The target is a SnoaL-like domain-containing protein from Streptococcus.

Target sequence: MTILEHYFYLSDLAVTDKRSLQKLCCLFKDDAIIEANDGHRYSGRREIDSFFTEFFSRNAETRHLYDIRELSDTVQQANWGVVCRRKNGAYIALTGTDIAEVEDGKISHLTITSNN

Starting antibody Fv, numbered sequentially along each chain: VH: QVQLQESGPGLVKPSETLSLTCTVSGGSSSVHSVSWVRQPPGKGLEWIGYIRNDGSKYYNPSLKSRLTISVDMSKSQFSLTLSSATAADTAVYYCARVDLRRRVFGFAYWGQGTLVTVSS VL: DIVMTQSPLSLPVTPGEPASISCRSSQSLQGSDDIYMLAWYLQKPGQSPQLLIYLGSNRLSGVPDRFSGSGSGTDFTLKISRVEAEDVGVYYCMQLLKRPPTFGQGTRLEIK

Co-folded model of the target and the binder:
Amino acid sequence: MTILEHYFYLSDLAVTDKRSLQKLCCLFKDDAIIEANDGHRYSGRREIDSFFTEFFSRNAETRHLYDIRELSDTVQQANWGVVCRRKNGAYIALTGTDIAEVEDGKISHLTITSNN
Amino acid sequence: QVQLQESGPGLVKPSETLSLTCTVSGGSSSVHSVSWVRQPPGKGLEWIGYIRNDGSKYYNPSLKSRLTISVDMSKSQFSLTLSSATAADTAVYYCARVDLRRRVFGFAYWGQGTLVTVSS
Amino acid sequence: DIVMTQSPLSLPVTPGEPASISCRSSQSLQGSDDIYMLAWYLQKPGQSPQLLIYLGSNRLSGVPDRFSGSGSGTDFTLKISRVEAEDVGVYYCMQLLKRPPTFGQGTRLEIK
């Protein structure tokens, strides 16, 4: 199972399970960086934890589908789609692409691009 | 847009340490990694190593024993040192960068290069 | 290390005619899919290298459409459909599949 497979598996569980949220965050190096779709950068453990906490706080349920490609010995790409049921009852569907750089078995950099 | 600028001493004596700095500016300002590439005069390109902003790094095995690459995130500066320099280390040194956000899997950005001559 | 071998090393071309540069790798550059981590650069006289093609065939934005990349496995080709004077320089292929990234030895394109 690639690290991005773990990432998506844990992402759906993390909406309702704090242990899965913690495991998801532990996939990242302590000084890792997430570049979100809006261009905002989350650097280091505290900011990454906040990023995922905020993302999952909006949703009651999520389900991801994904296709993962190992592009090189250090780069993985995922094309994904997600359906989210918001806490306010709205349903949202999004697609996007993640590019992950991996070092020492952890994500050192994640770039998230949404198609919408 | 993103700009890379190499700087260094120009001349280094044999057995001394070669030291270079790459300063990254422009663009959205966040820099996640830089690679170093060198080119002896009239010859081809050799990849030297990289460092990521989390401090993770990889050195070309051919140079690993003499090479140190580091980063100062507060200054957006990437540094290279190569100890025990010989004439074989005479080259133009470039820093270069991949644009992962745009999914360009090649060095899309290069500095102008700086020549370092190792001579008595 | 993956060794990248280019041919020809020198390529004199009459302006307006096509040019073709070959790059061969010592092992397959195919990743988990039909993705080839292979890039092409042009280094014009006195300049830094500039990226032309990545992923074997993807042209970087702003690169003229007379440049095309193709190939699979271990055999890759850069083609210029009609060479112009500004195309003079040294062309390099590079693999990014496995560390360390490695370059071909270069192909010098000249106007004859």

All structures and binding outcomes here are predictions from modeled complexes, not measurements.

Introduced into the binder, VH N53V improves the predicted affinity. Both side chains rest against target I33 from CDR-H2, and nonpolar valine probably suits that hydrophobic neighbor better than an amide does. VH F105 also gains contact with target I99. This mutant becomes the reference.

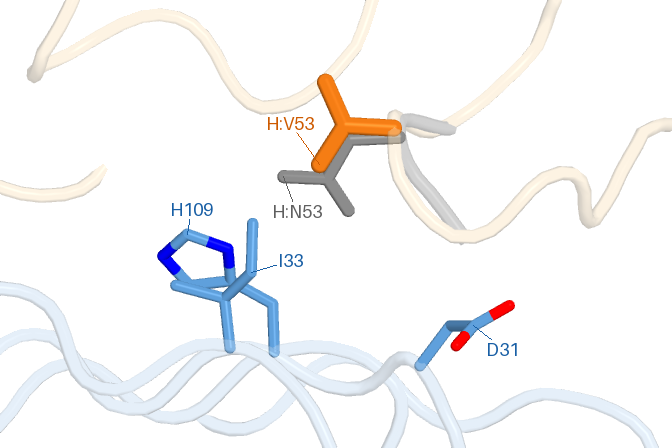
VH N53V near target D31, I33 and H109, with the old side chain gray, the new one orange and target residues blue. Dashes in these pictures mark polar contacts in a single prediction; the text goes by what most predictions agree on, which may be fewer bonds.

VH R101V with VL M37G leaves a much weaker predicted binder. In the reference, VH R101 forms a salt bridge with target E35 and a hydrogen bond to the target A36 backbone, while VL M37 lies against target L71. Valine cannot make those polar bonds and glycine has no side chain, so either edit could explain why no reliable complex emerges.

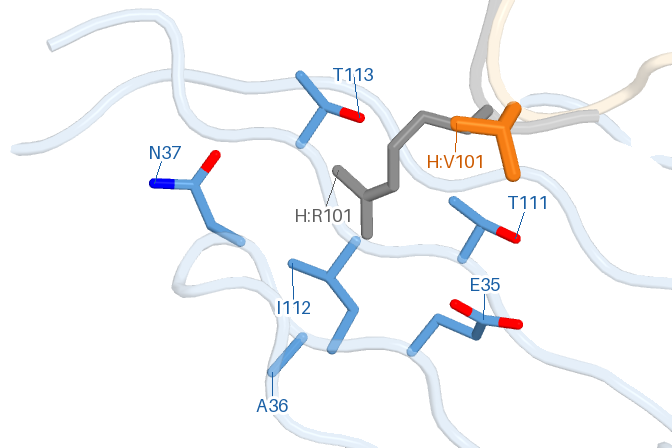
VH R101V near target E35, A36 and T111.

The VH D54R, VL S32N/M37F/L96S mutant is predicted to bind far worse than the reference. VH D54 normally touches target K29 and D31, VL S32 bonds to the target E70 backbone, and VL L96 grazes target S72. Arginine might repel target K29, or phenylalanine crowd target L71, but the mutant's placement is too uncertain to tell.

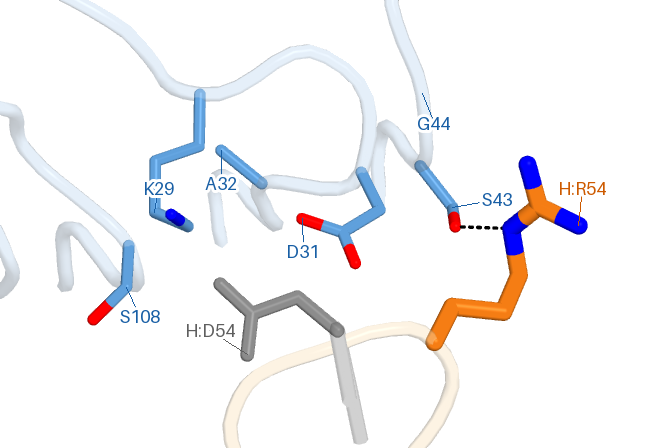
VH D54R near target K29 and D31.

When modeled, VH S56K appears to impair binding severely. Serine simply touches target E103; lysine adds a salt bridge there but brings its positive charge close to target K29. Although VH R101 gains hydrogen bonds, VH Y50, R52 and V53 lose contacts with target E103, E101 and I33, respectively. Repulsion and disturbed packing may outweigh the new charge pair. The reference stands.

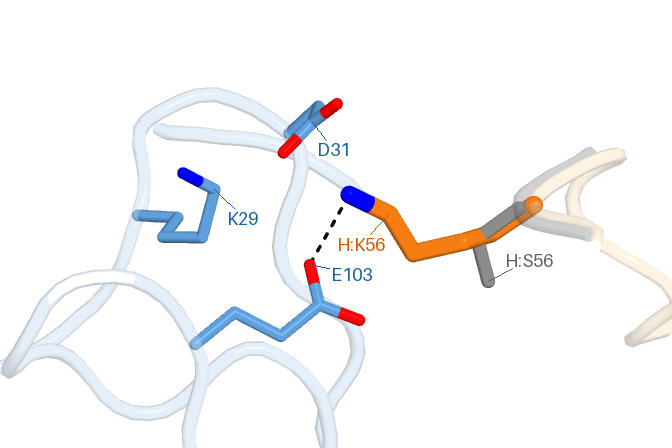
VH S56K near target K29, D31 and E103, with the old binder laid onto the new pose.

The VH V31T/R103L mutant looks like a worse binder than the reference in the prediction. In CDR-H3, leucine keeps the arginine's contact with target T97 and I99 but cannot hydrogen-bond to target T97. In CDR-H1, VH position 31 loses its backbone bond to target R41. Either polar loss may contribute.

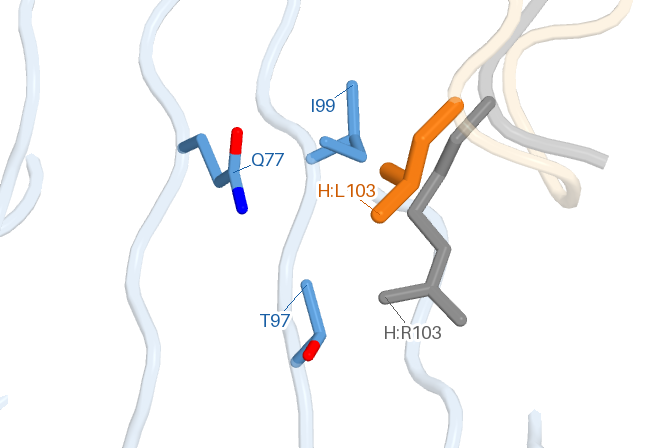
VH R103L near target Q77, T97 and I99.

With VL L97Y/K98F, predicted affinity is badly compromised. In CDR-L3, VL L97 makes a backbone-to-backbone hydrogen bond with target D73, which VL K98 just brushes. Adjacent aromatic rings may be hard to fit against this acidic loop, though the mutant yields no dependable structure to confirm it.

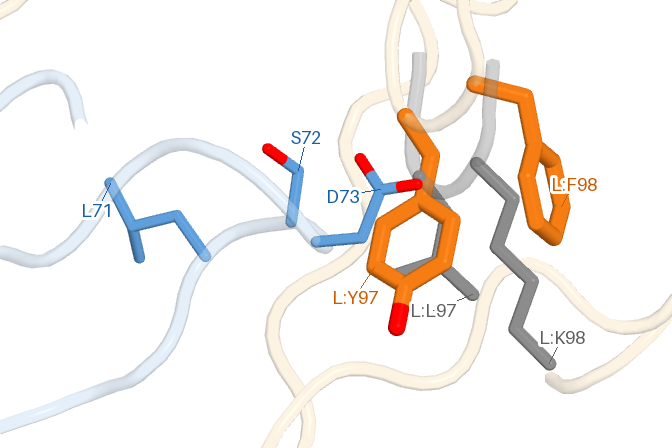
VL L97Y/K98F near target L71, S72 and D73.

VH S30M/R103T makes the binder much weaker in the model, with no well-defined binding position. VH S30 bonds to target R41 through its backbone, which methionine could in principle also do. Threonine may be too short to replace the arginine at target T97 and I99, but the two effects cannot be separated.

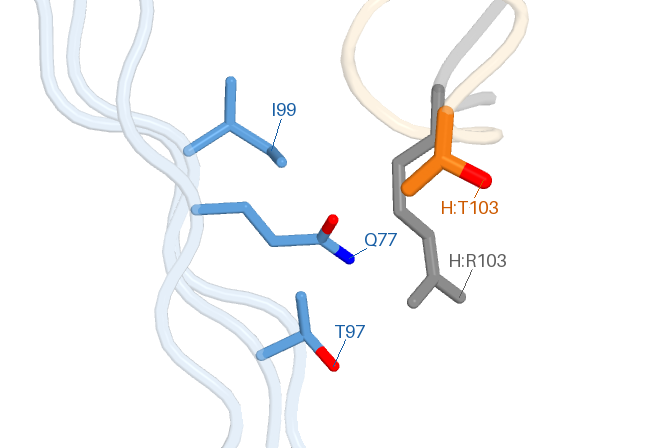
VH R103T near target Q77, T97 and I99.

The VH S56T/F105D mutant is computed to be a far worse binder than the reference, and its docking is uncertain. Threonine adds a methyl group beside target E103. Aspartate replaces a ring lying against target L71 and I99, and burying a charge on that hydrophobic patch is the likelier cost.

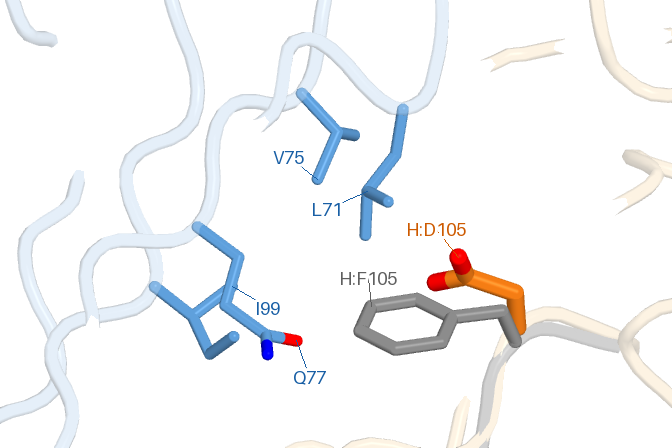
VH F105D near target L71, V75 and I99, with the mutant laid onto the earlier design's pose.

Modeling VH S30R/H32I/F105G with VL I35L suggests greatly impaired binding. Arginine brings like charge toward target R41, isoleucine cannot keep the VH H32 hydrogen bond to target E101, and glycine strips the cover from target L71 and I99. The VL edit reshapes a contact with target R69 and L71. Without a trustworthy complex, no single cause can be assigned.

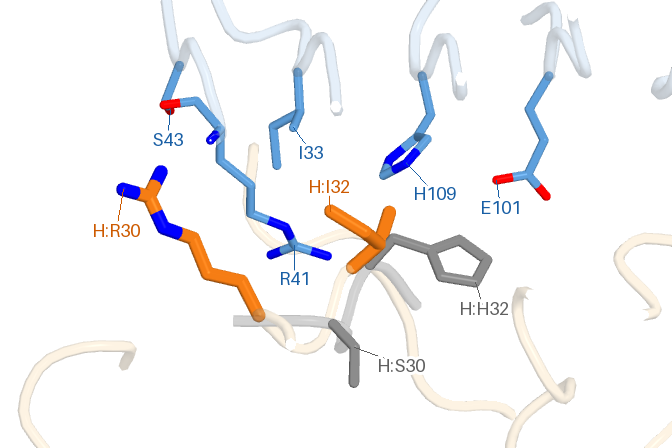
VH S30R/H32I near target I33, R41, E101 and H109, with the mutant laid onto the earlier design's pose.

VH L100F/R103I looks worse than the reference in predicted binding. Phenylalanine keeps the leucine's contacts with target I99 and E101 and adds target V75. Isoleucine, however, loses the hydrogen bond to target T97 and the contact with target I99, while VL R99 loses its backbone bond to target D73. The added hydrophobic contact apparently does not compensate.

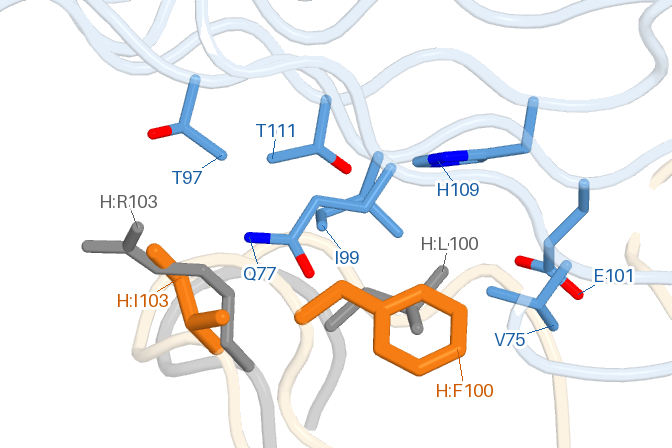
VH L100F/R103I near target V75, T97, I99 and E101.

Introducing VH S29K with VL G31I/S32H/L97H sharply lowers the predicted affinity. VH S29, VL S32 and VL L97 make backbone-mediated bonds with target R41, E70 and D73, respectively, and VL G31 skims target E70. Bulkier residues may disrupt these close approaches, but no credible complex forms to show how.

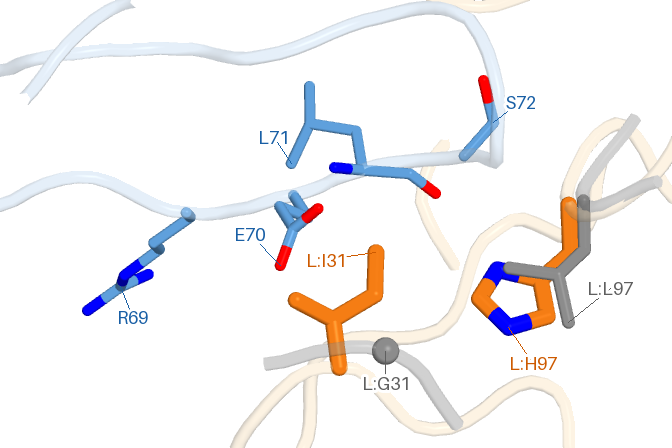
VL G31I/L97H near target R69, E70, L71 and S72.

VH L100Y/F105V leaves the antibody a stronger predicted binder. Tyrosine retains the contacts with target I99 and E101, reaches target T111 and hydrogen-bonds to target E101, something neither leucine nor phenylalanine can do. Valine only skims target L71 and I99, yet stays hydrophobic, unlike aspartate or glycine. VH R103 also gains bonds to target T113 and N115. The tyrosine is a plausible source of the gain, though it is not tested alone. Both edits enter the reference.

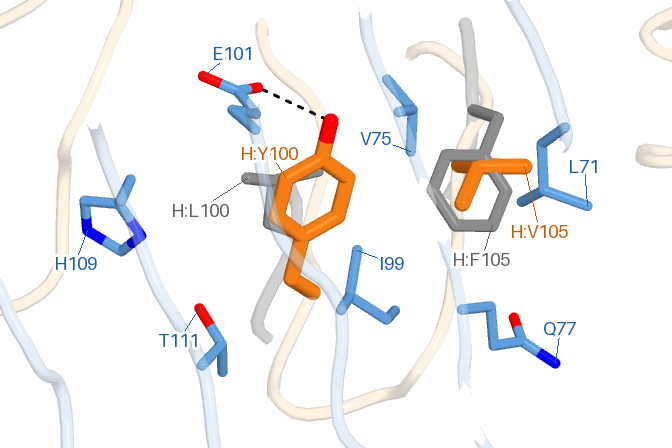
VH L100Y/F105V near target L71, I99, E101 and T111.

The VH R52H/D54S/R103Q, VL S32N mutant is predicted to bind better than this reference. Histidine trades salt bridges with target E101 and E103 for contact with target I33 and a hydrogen bond to target H109, while VH Y50 now bonds to target E101. Serine still touches target D31, without the aspartate's like charge. Glutamine gives up the arginine's hydrogen bonds but lies along target T97 and I99, so those bonds seem dispensable here. The VL asparagine scarcely meets target E70. The credit cannot be divided, and all four edits are carried forward.

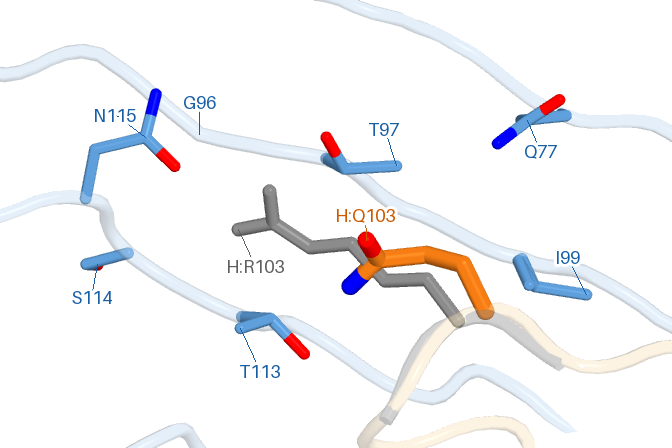
VH R103Q near target T97, I99, T113 and N115.

VH Q103P, as modeled, appears to damage binding heavily, and the complex becomes ill-defined. Proline lacks the glutamine's reach along target T97 and I99, and it restricts the backbone, which may distort CDR-H3. The glutamine stays.

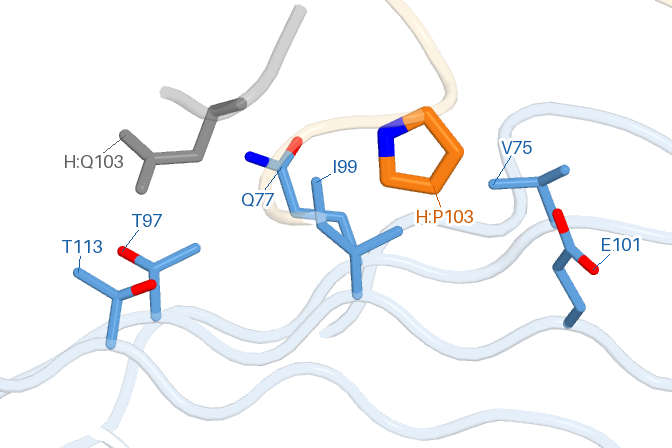
VH Q103P near target T97 and I99, with the mutant laid onto the earlier design's pose.

The VH S30W/Y50K, VL L97H/R99H mutant looks weaker than the reference in the model. Tryptophan spreads over target I33, E35, R41 and H109, and lysine turns the hydrogen bond with target E101 into a salt bridge. However, VL H97 only brushes the region around target S72, and VL H99 loses the arginine's contact with target T74 and salt bridge to target E103. The CDR-L3 losses may outweigh the gains.

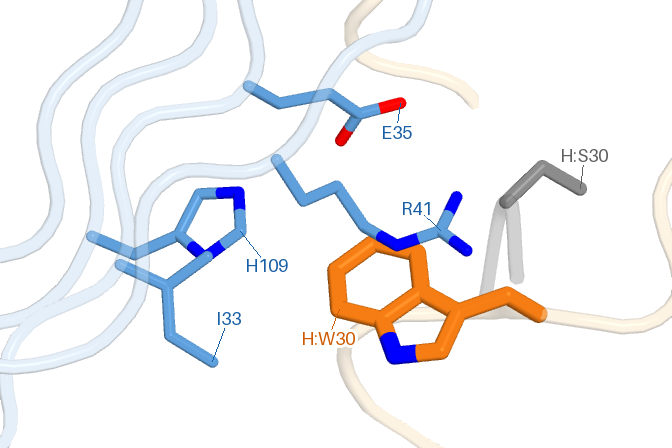
VH S30W near target I33, E35, R41 and H109.

With VL D33K/G56A, predicted affinity improves. In the reference, the CDR-L1 aspartate holds no stable contact, whereas lysine forms a salt bridge with target D67 and bonds to the target I68 backbone. Neighboring VL N32 gains a bond to the target E70 backbone. VL position 56 stays clear of the target before and after, so the lysine probably drives the gain. Both edits are kept.

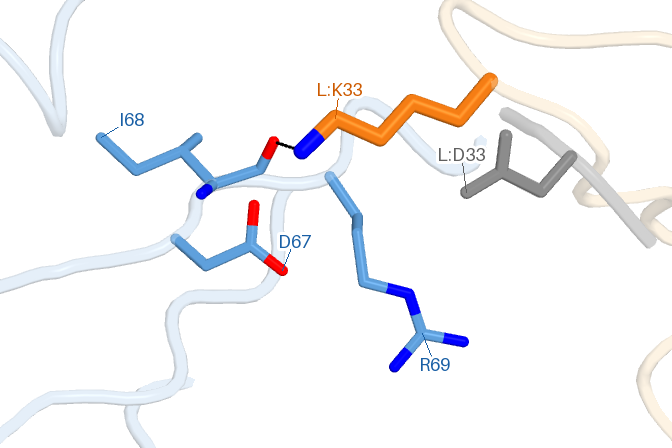
VL D33K near target D67, I68 and R69, with the old binder laid onto the new pose.

This mutant is the best overall and is predicted to bind far better than the starting antibody. It carries VH R52H/N53V/D54S/L100Y/R103Q/F105V and VL S32N/D33K/G56A.

Final sequence: VH: QVQLQESGPGLVKPSETLSLTCTVSGGSSSVHSVSWVRQPPGKGLEWIGYIHVSGSKYYNPSLKSRLTISVDMSKSQFSLTLSSATAADTAVYYCARVDYRRQVVGFAYWGQGTLVTVSS VL: DIVMTQSPLSLPVTPGEPASISCRSSQSLQGNKDIYMLAWYLQKPGQSPQLLIYLASNRLSGVPDRFSGSGSGTDFTLKISRVEAEDVGVYYCMQLLKRPPTFGQGTRLEIK

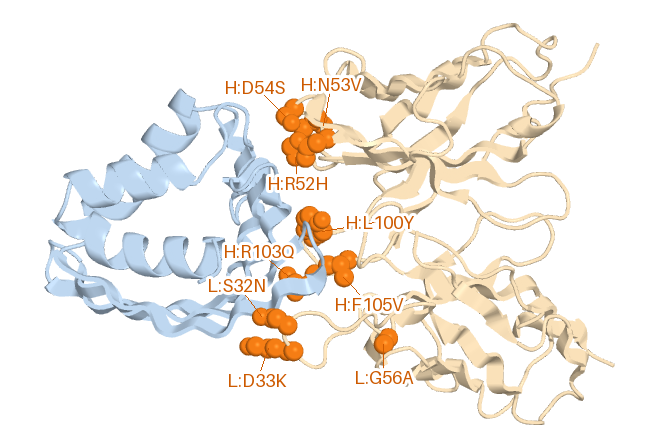
The whole final complex, with the target pale blue, the binder pale orange and side chains that differ from the start as orange spheres.

The predictions favor a binder that covers the target's exposed strands with nonpolar surface and matches the polar groups among them. CDR-H3 supplies the center: tyrosine at VH 100 for target I99 and E101, arginine at VH 101 for the backbone of target A36 and I112, a long, flexible polar residue at VH 103 over target T97, and a hydrophobic one at VH 105 against target L71. In CDR-H2, they favor histidine at VH 52 for target H109, valine at VH 53 for target I33, and small neutral residues at VH 54 and 56. On the other flank, positive charges at VL 33, 98 and 99 meet target D67, D73 and E103, while VL M37 covers target L71.

The models disfavor lysine at VH 56 and proline at VH 103. Less certainly, because the edits come in groups, they disfavor positive charge near target R41, aspartate or glycine at VH 105, and aromatic residues at VL 97 to 99. An added salt bridge or a larger contact appears to help only when the surrounding interface accommodates it.